# Side-chain replacements in a minibinder against adenovirus E4-ORF1

The binder covers a patch of strands and loops on the Early 4 ORF1 protein of Mastadenovirus, where aromatic and aliphatic side chains lie among polar groups and an arginine. All structures and outcomes described here are computed predictions, not measurements.

Target sequence: MAAAVEALYVVLEREGAILPRQEGFSGVYVFFSPINFVIPPMGAVMLSLRLRVCIPPGYFGRFLALTDVNQPDVFTESYIMTPDMTEELSVVLFNHGDQFFYGHAGMAVVRLMLIRVVFPVVRQASNV

Starting sequence of the 78-residue minibinder: SNEAVYALMDRVLKLLQARGAFDKEDRAEFNRDLTEGDMPFPEALRHLLERAREKGRDAEAVEEGFRILDEFEAEEAQ

Here is the predicted structure of the unmutated complex.
């Protein structure tokens, strides 16, 4: 018996939440803002996506910035999601530009990458 | 349109920031209006300006901000 991960399960928690879209056939998923927001020059905002993501066991999720021409100065906090996290998803966006960044409901704001991970214990090497 | 709203936002926020009337606390309050109430940008701007007036921020900048906002809303009502 092999239980394969067939989908990334998402629970839309509140009005305006938008189902993320898989980027091609990849382990990368684009997430969208449910709300309007503004990031001042050299500032940051914490943005609730109003949804929960069910990370499958054996994986971590890592946030990636949208690196396209429309958001060249907007970055995200490096954040790791684990299967035991069940809280509503929030992301922190940073504006490294010198202009205000205006975001609207429905705008793509971050990507999530699923990564299979291993957890080796730490041991001191006994060489020398 | 999004373009018109973004231009409104840019005019008012840059005005307030240049005059020291849009500090970290003001930004946090403004963002809560957007995030907690799903507030449209013009409505959030009006709340921001009302708070700035109550706080005694740079009156010339605050009243100009209201004028810009009132002008935008009058045009939208046509």
């Amino acid at each position: 018996m092999a239980a394969a991960v067939e989908a990334l399960y998402v629970v839309l928690e509140r009005e305006g939440a938008i189902l993320p879209r898989q980027e091609g056939f990849s382990g990368v998923y684009v997430f969208f803002s449910p709300i309007n927001f503004v990031i001042p020059p050299m500032g940051a905002v914490m943005l609730s996506l109003r949804l929960r993501v069910c990370i499958p066991p054996g994986y971590f999720g890592r946030f990636l910035a949208l690196t396209d021409v429309n958001q060249p100065d907007v970055f995200t906090e490096s954040y790791i999601m684990t299967p035991d996290m069940t809280e509503e998803l929030s992301v922190v966006l940073f504006n490294h530009g010198d202009q205000f960044f205006y975001g609207h409901a429905g705008m793509a704001v971050v990507r999530l990458m699923l990564i299979r991970v291993v957890f080796p214990v730490v041991r001191q090497a006994s060489n020398v | 349109s999004n373009e018109a709203v973004y231009a409104l936002m840019d005019r008012v926020l840059k005005l307030l920031q240049a005059r020291g009337a849009f500090d970290k606390e003001d930004r946090a309050e403004f963002n809560r209006d957007l995030t907690e109430g799903d507030m449209p940008f013009p409505e959030a701007l009006r709340h921001l300006l009302e708070r700035a007036r109550e706080k005694g921020r740079d009156a010339e900048a605050v009243e100009e901000g209201f004028r810009i906002l009132d002008e935008f809303e009058a045009e939208e009502a046509q």

Helix 1 of the binder lies against target Q99, F100, Y102 and H104. Helix 2 and the start of helix 3 cover the target stretch from I35 to P40, and the loop between them meets target R50. Each design makes one replacement in the parent sequence, meaning the best sequence so far, and is compared with it.

## Helix 1 and the surface around target V38

Binder Y6 rests against target Y102 and hydrogen-bonds to target H104. With Y6→Q, the design is expected to be a much weaker binder. No reliable bound arrangement emerges, so the contacts do not explain why glutamine fares poorly.

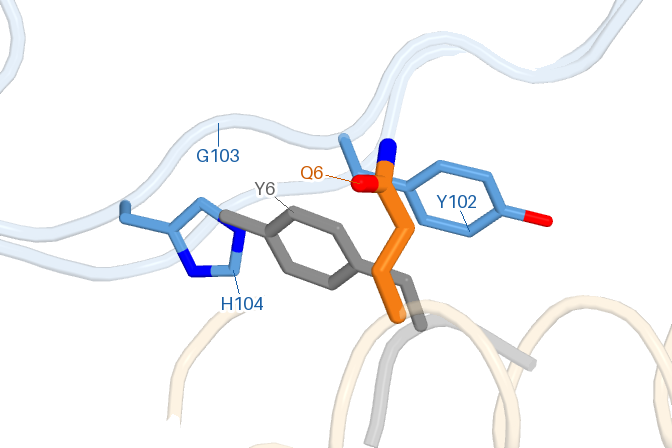
Binder Y6→Q, with the old side chain in gray, the new one in orange, and target Y102, G103 and H104 in blue. Dashes in these pictures mark polar contacts in a single prediction; the description keeps to bonds found in a majority of the models.

F41→L replaces the helix 3 ring that lies on target N36, F37 and V38. The design scores far below the parent sequence, and its placement on the target is uncertain. Leucine is still hydrophobic, but probably cannot cover this stretch as a broad, flat ring does.

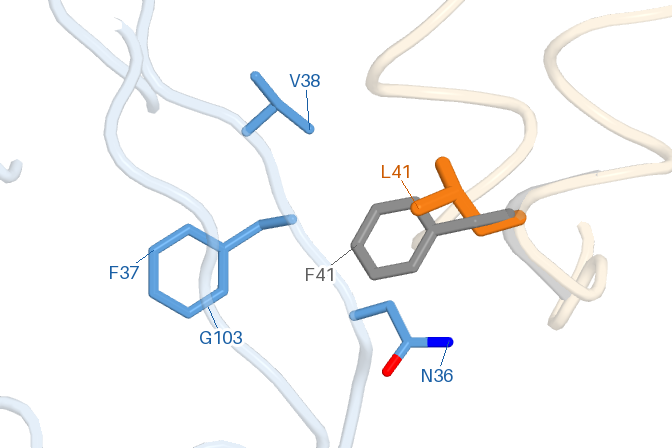
Binder F41→L, laid onto the parent pose beside target N36, F37, V38 and G103.

On helix 2, N31→Y changes a residue that only grazes target V38 and V45. The replacement is predicted to be highly damaging and leaves the complex poorly defined. There may be too little room here for a rigid aromatic ring.

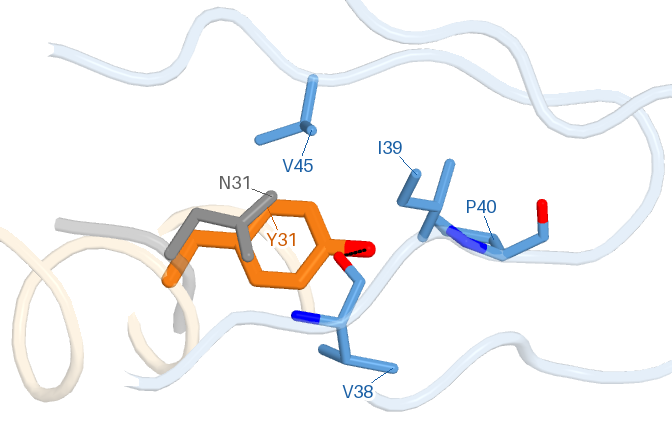
Binder N31→Y near target V38, I39, P40 and V45.

F41→W enlarges the binder ring that covers target N36, F37 and V38. A much weaker binder is expected, with no dependable docking position. Aromatic character alone appears insufficient, and together with the leucine result this suggests a site selective for size and shape.

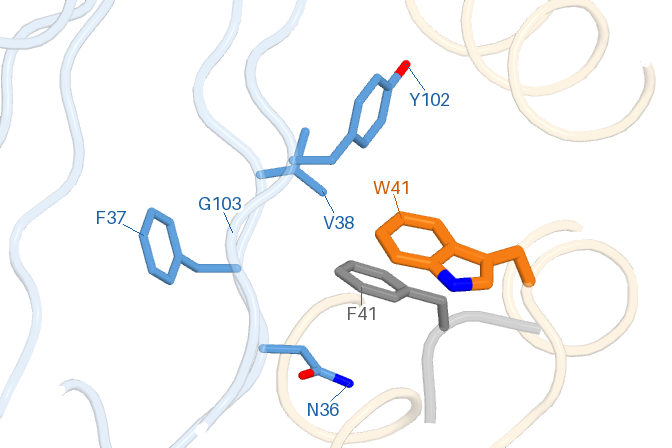
Binder F41→W with target N36, F37, V38, Y102 and G103.

## The loop facing target R50 and the start of helix 3

Binder D38 forms a salt bridge with target R50. The D38→H design scores far below the parent sequence and cannot be placed with confidence. Histidine carries no negative charge, so loss of the pairing with arginine is a likely cause.

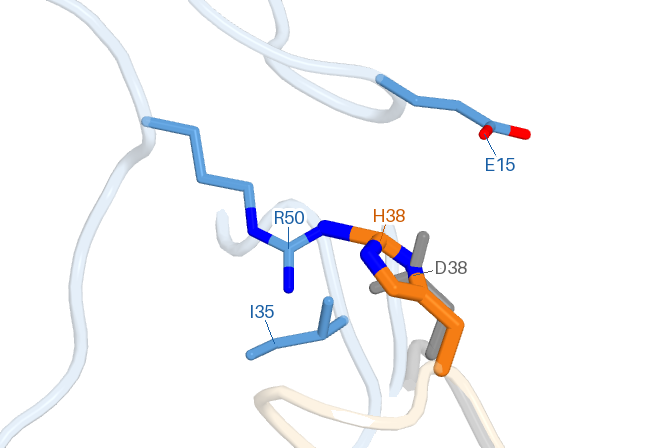
Binder D38→H near target E15, I35 and R50.

D38→P puts proline in place of the same partner of target R50. This too is predicted to be severely damaging, and the binding geometry is unresolved. Proline removes the charge and restricts the backbone, either of which could disturb the way the loop meets the target.

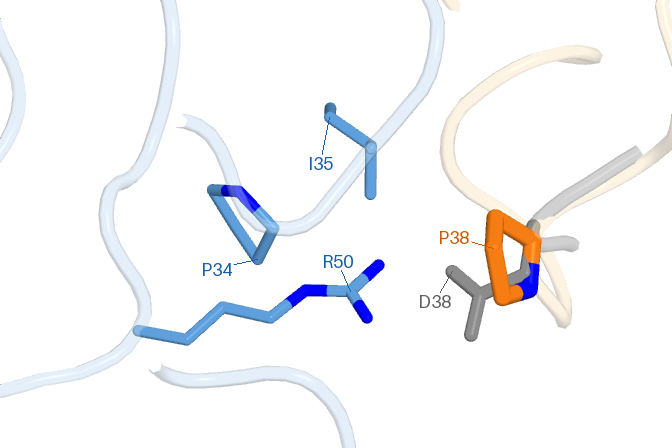
Binder D38→P, laid onto the parent pose beside target P34, I35 and R50.

F41→Q exchanges the binder ring on target N36, F37 and V38 for a flexible amide. The design is expected to bind far more weakly and yields no trustworthy complex. A polar amide is probably a poor cover for the nonpolar parts of this surface.

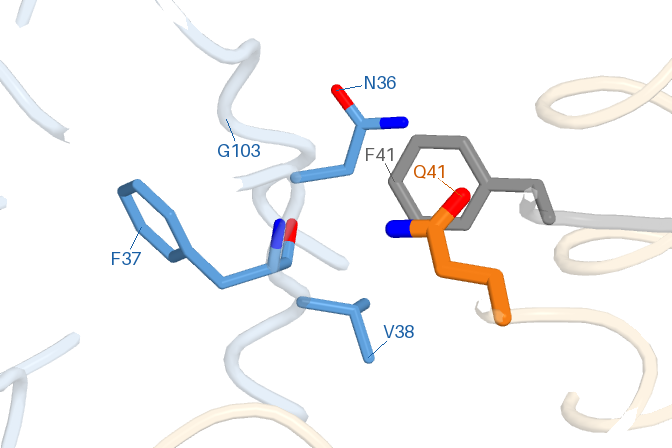
Binder F41→Q with target N36, F37, V38 and G103.

## The target aromatics F100 and Y102

Binder D10 sits against target Y102 and hydrogen-bonds to it, partly through backbone atoms. D10→E, which lengthens the side chain by a methylene group, scores far below the parent sequence. Its contacts cannot be assigned reliably. Because the charge is unchanged, the likely requirement is the precise reach of aspartate.

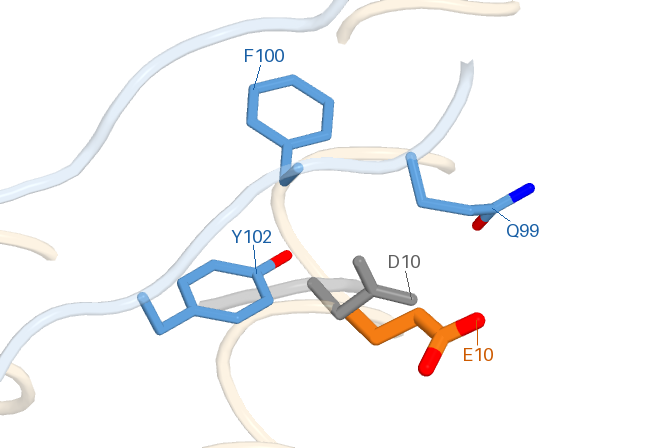
Binder D10→E beside target Q99, F100 and Y102.

In the loop after helix 1, binder F22 leans on target F100. F22→M is predicted to be very damaging, with no well-defined bound structure. Flexible methionine may be unable to reproduce the fit of one aromatic ring against another.

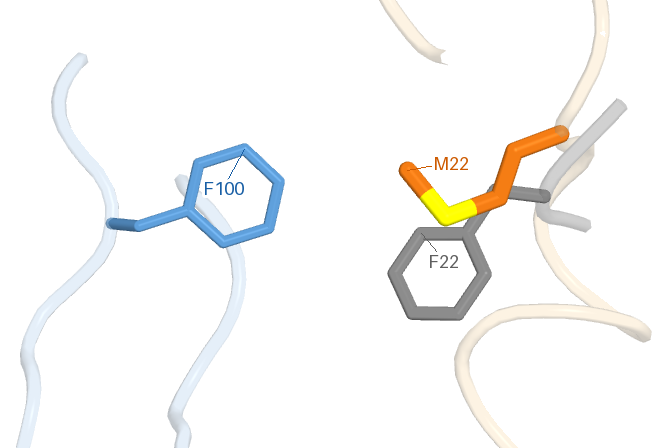
Binder F22→M next to target F100.

## Helices 2 and 3 along the target strands

N31→V places a small hydrophobic residue where the binder's asparagine lightly brushes target V38 and V45. The design is expected to be a much weaker binder, and its position on the target is unclear. Valine lacks the hydrogen-bonding amide and branches close to the backbone, which helices tend to disfavor. Both may contribute.

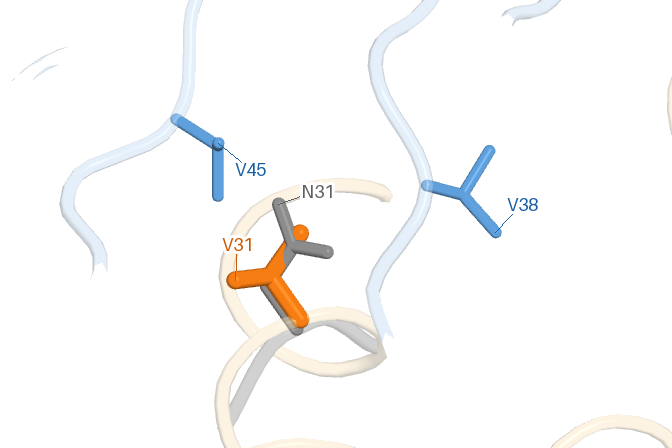
Binder N31→V, laid onto the parent pose beside target V38 and V45.

Binder T35 contacts target I35 and makes a backbone hydrogen bond to target R50. T35→Q is predicted to be advantageous, and this design becomes the parent sequence. Q35 keeps those interactions, adds packing against target L47, and hydrogen-bonds to the backbone of target M46. The longer side chain apparently carries its amide to a strand that threonine cannot reach.

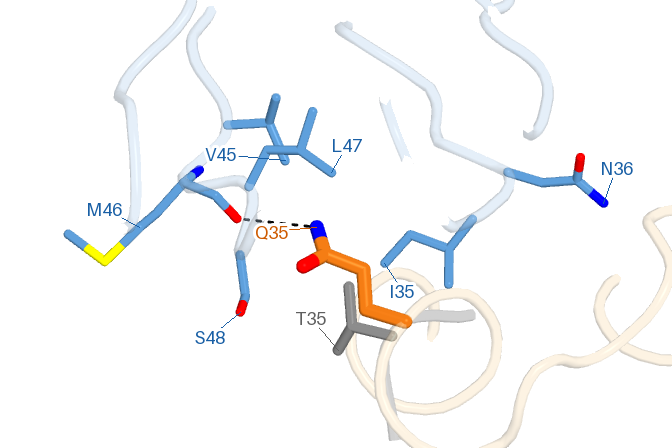
Binder T35→Q among target I35, N36, V45, M46, L47 and S48.

In the new parent sequence, F41→P replaces the ring lying over target N36, F37 and V38. The design scores far below its parent. P41 retains only a glancing contact with target N36, and binder Y6 loses its hydrogen bond to target H104. Binder N31 gains packing against target V45, and binder E36 gains a salt bridge with target R14, but these apparently cannot make up for the missing ring.

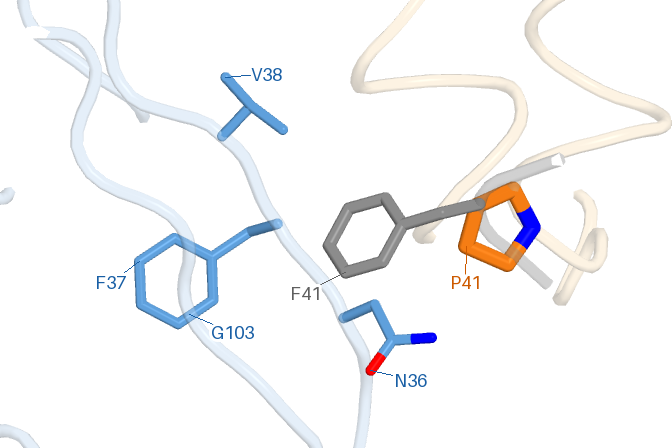
Binder F41→P with target N36, F37, V38 and G103.

Q35→N shortens the binder residue that engages target I35, M46, L47 and R50, while keeping its amide. Far weaker binding is predicted, without a dependable model of the complex. The benefit of glutamine therefore seems to depend on length, since asparagine probably falls short of the target M46 backbone.

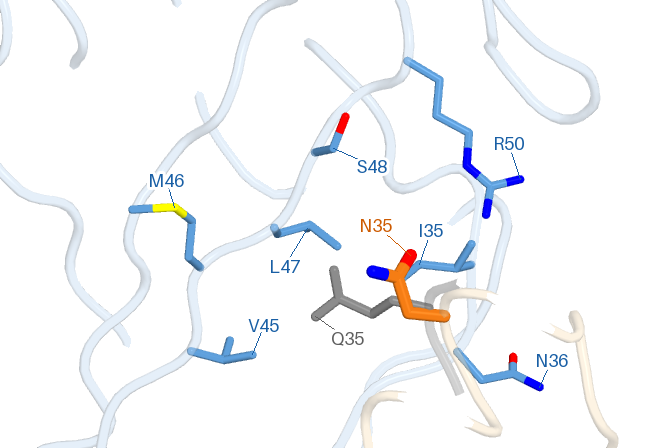
Binder Q35→N with nearby target residues, including I35, M46, L47 and R50.

In this parent sequence, binder N31 makes only marginal contact with target V45 and M46. The N31→L design scores below the parent. L31 does settle against target V38, and binder F41 picks up target G103, so added contact does not guarantee a better prediction. Taken with tyrosine and valine, leucine suggests that this position prefers a compact polar amide.

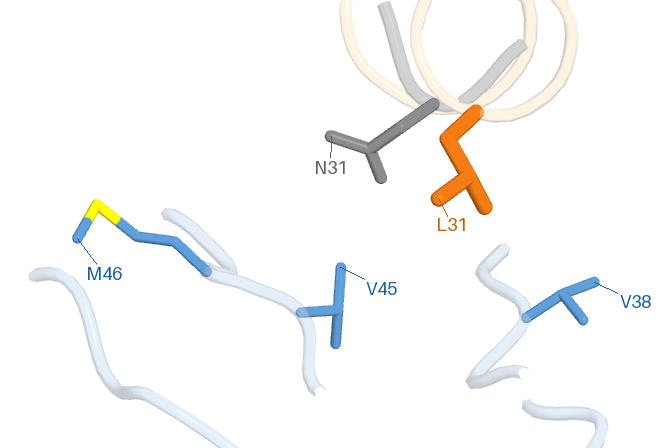
Binder N31→L near target V38, V45 and M46.

## Around target H104 and N36

Y6→D puts a short acidic side chain in place of the binder tyrosine that touches target Y102 and hydrogen-bonds to target H104. The design is expected to be a stronger binder, and D6 is carried forward with Q35. Aspartate keeps the same kinds of contact with the same partners, so the contacts alone do not explain the gain. One possibility is that its carboxylate pairs with the histidine better than neutral tyrosine or glutamine can.

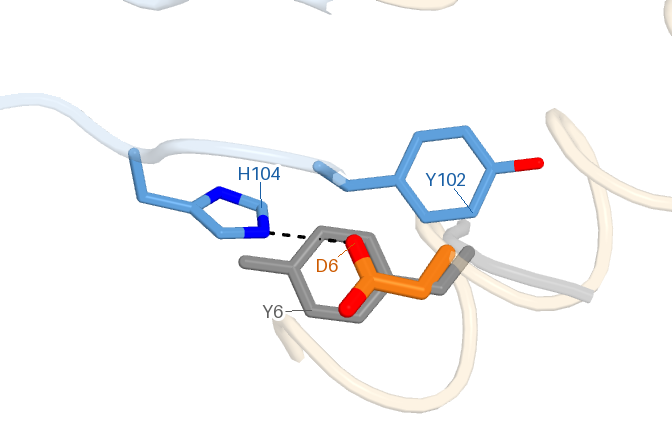
Binder Y6→D beside target Y102 and H104.

M39→Y alters a binder loop residue that scarcely reaches target N36. The replacement is predicted to be tolerated, scoring about level with the parent sequence, and is not kept. Y39 makes a backbone hydrogen bond to target N36. Such a bond needs no particular side chain, which may be why tyrosine offers no clear benefit.

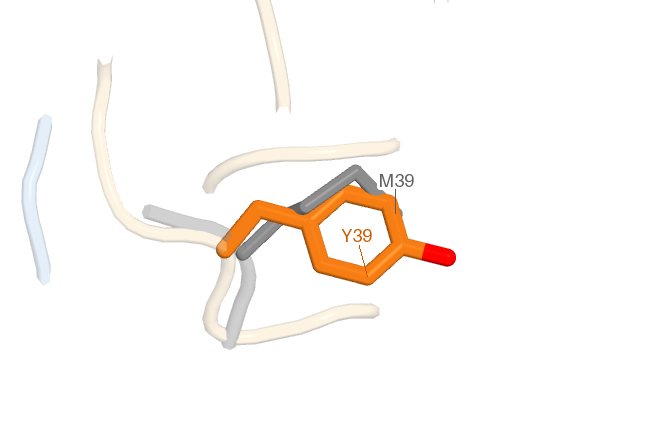
Binder M39→Y, with no target residue close enough to be drawn.

Binder F41 now lies against target H104 as well as N36, F37 and V38. With F41→T, the design scores far below the parent sequence. T41 merely skims target N36, although binder D6 gains packing against target H104 and binder N31 against target V45. As with the other replacements here, the likely problem is loss of phenylalanine's close fit.

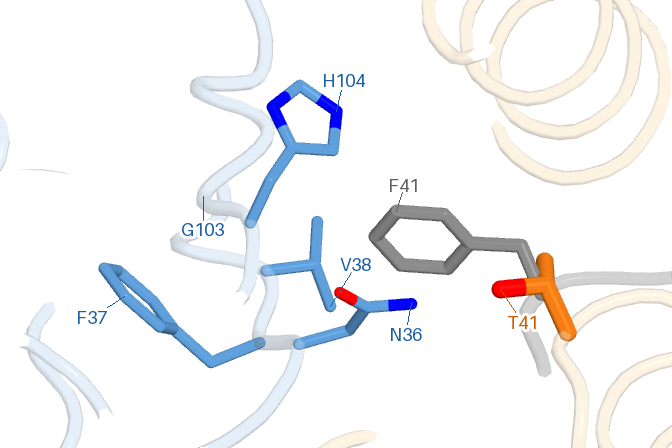
Binder F41→T with target N36, F37, V38, G103 and H104.

## Target P40 and the binder's amino terminus

On helix 2, binder R27 rests on target P40. R27→Q is predicted to be advantageous, and Q27 joins D6 and Q35 in the parent sequence. Glutamine rests on the same proline, so no new contact accounts for the improvement. A shorter, uncharged side chain may simply be less costly to hold against a nonpolar ring.

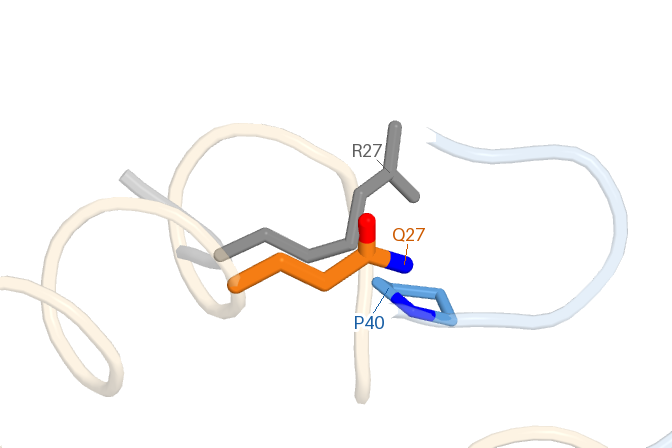
Binder R27→Q next to target P40.

A4→E adds a negative charge near the start of helix 1, where the binder's alanine has no consistent contact with the target. The design scores about the same as the parent sequence, which is retained. E4 also finds no lasting partner, as would be expected for a position outside the interface.

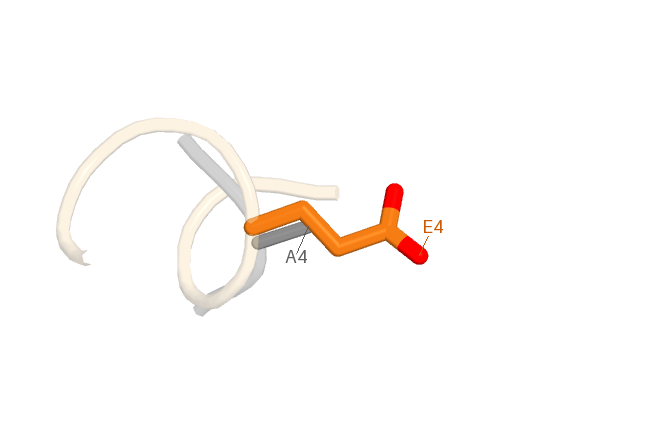
Binder A4→E, with no target residue near enough to appear.

## The whole interface

The best design combines Y6→D, R27→Q and T35→Q. It is expected to be a much stronger binder than the starting design, and its interface is modelled with confidence.

Final sequence: SNEAVDALMDRVLKLLQARGAFDKEDQAEFNRDLQEGDMPFPEALRHLLERAREKGRDAEAVEEGFRILDEFEAEEAQ

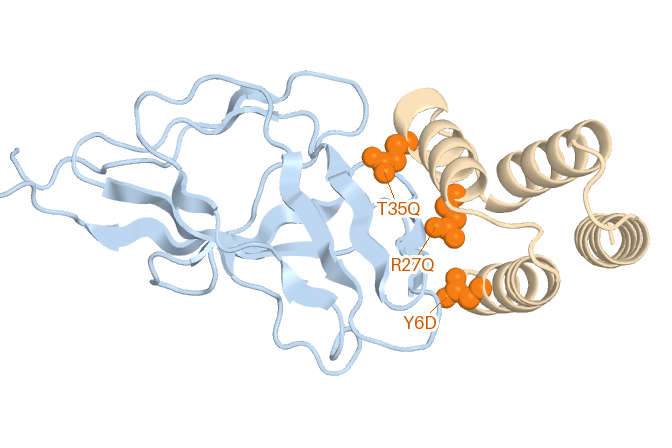
The final complex, with the target in pale blue, the binder in pale orange, and the side chains that differ from the start as orange spheres.

The predictions favor a closely fitted hydrophobic center. Binder position 41 calls for phenylalanine, which in the final model spans target N36, F37, V38, G103 and H104. Leucine, tryptophan, glutamine, proline and threonine all score far below it. Binder F30 and L34 extend the cover over target N36 to V38, while binder L13, K14, Q17 and F22 gather around target F100. Of these, only F22 is varied, and its ring is strongly preferred to methionine.

At the polar positions, the predictions favor a specific reach and charge. Aspartate suits binder position 6 against target Y102 and H104, position 10 against target Y102, and position 38 opposite target R50. Glutamine suits binder position 27 on target P40, and position 35, where it reaches target L47 and the M46 backbone. Asparagine is preferred at binder position 31, where in the final model it hydrogen-bonds to the target V38 backbone and lies against target V45. The replacements tried at binder positions 4 and 39 make little difference.

The changes that the predictions advise against in the binder are reshaping the rings at 22 and 41, removing the charge at 38, lengthening the acid at 10, shortening the amide at 35, placing glutamine at 6, and putting a hydrophobic or aromatic side chain at 31.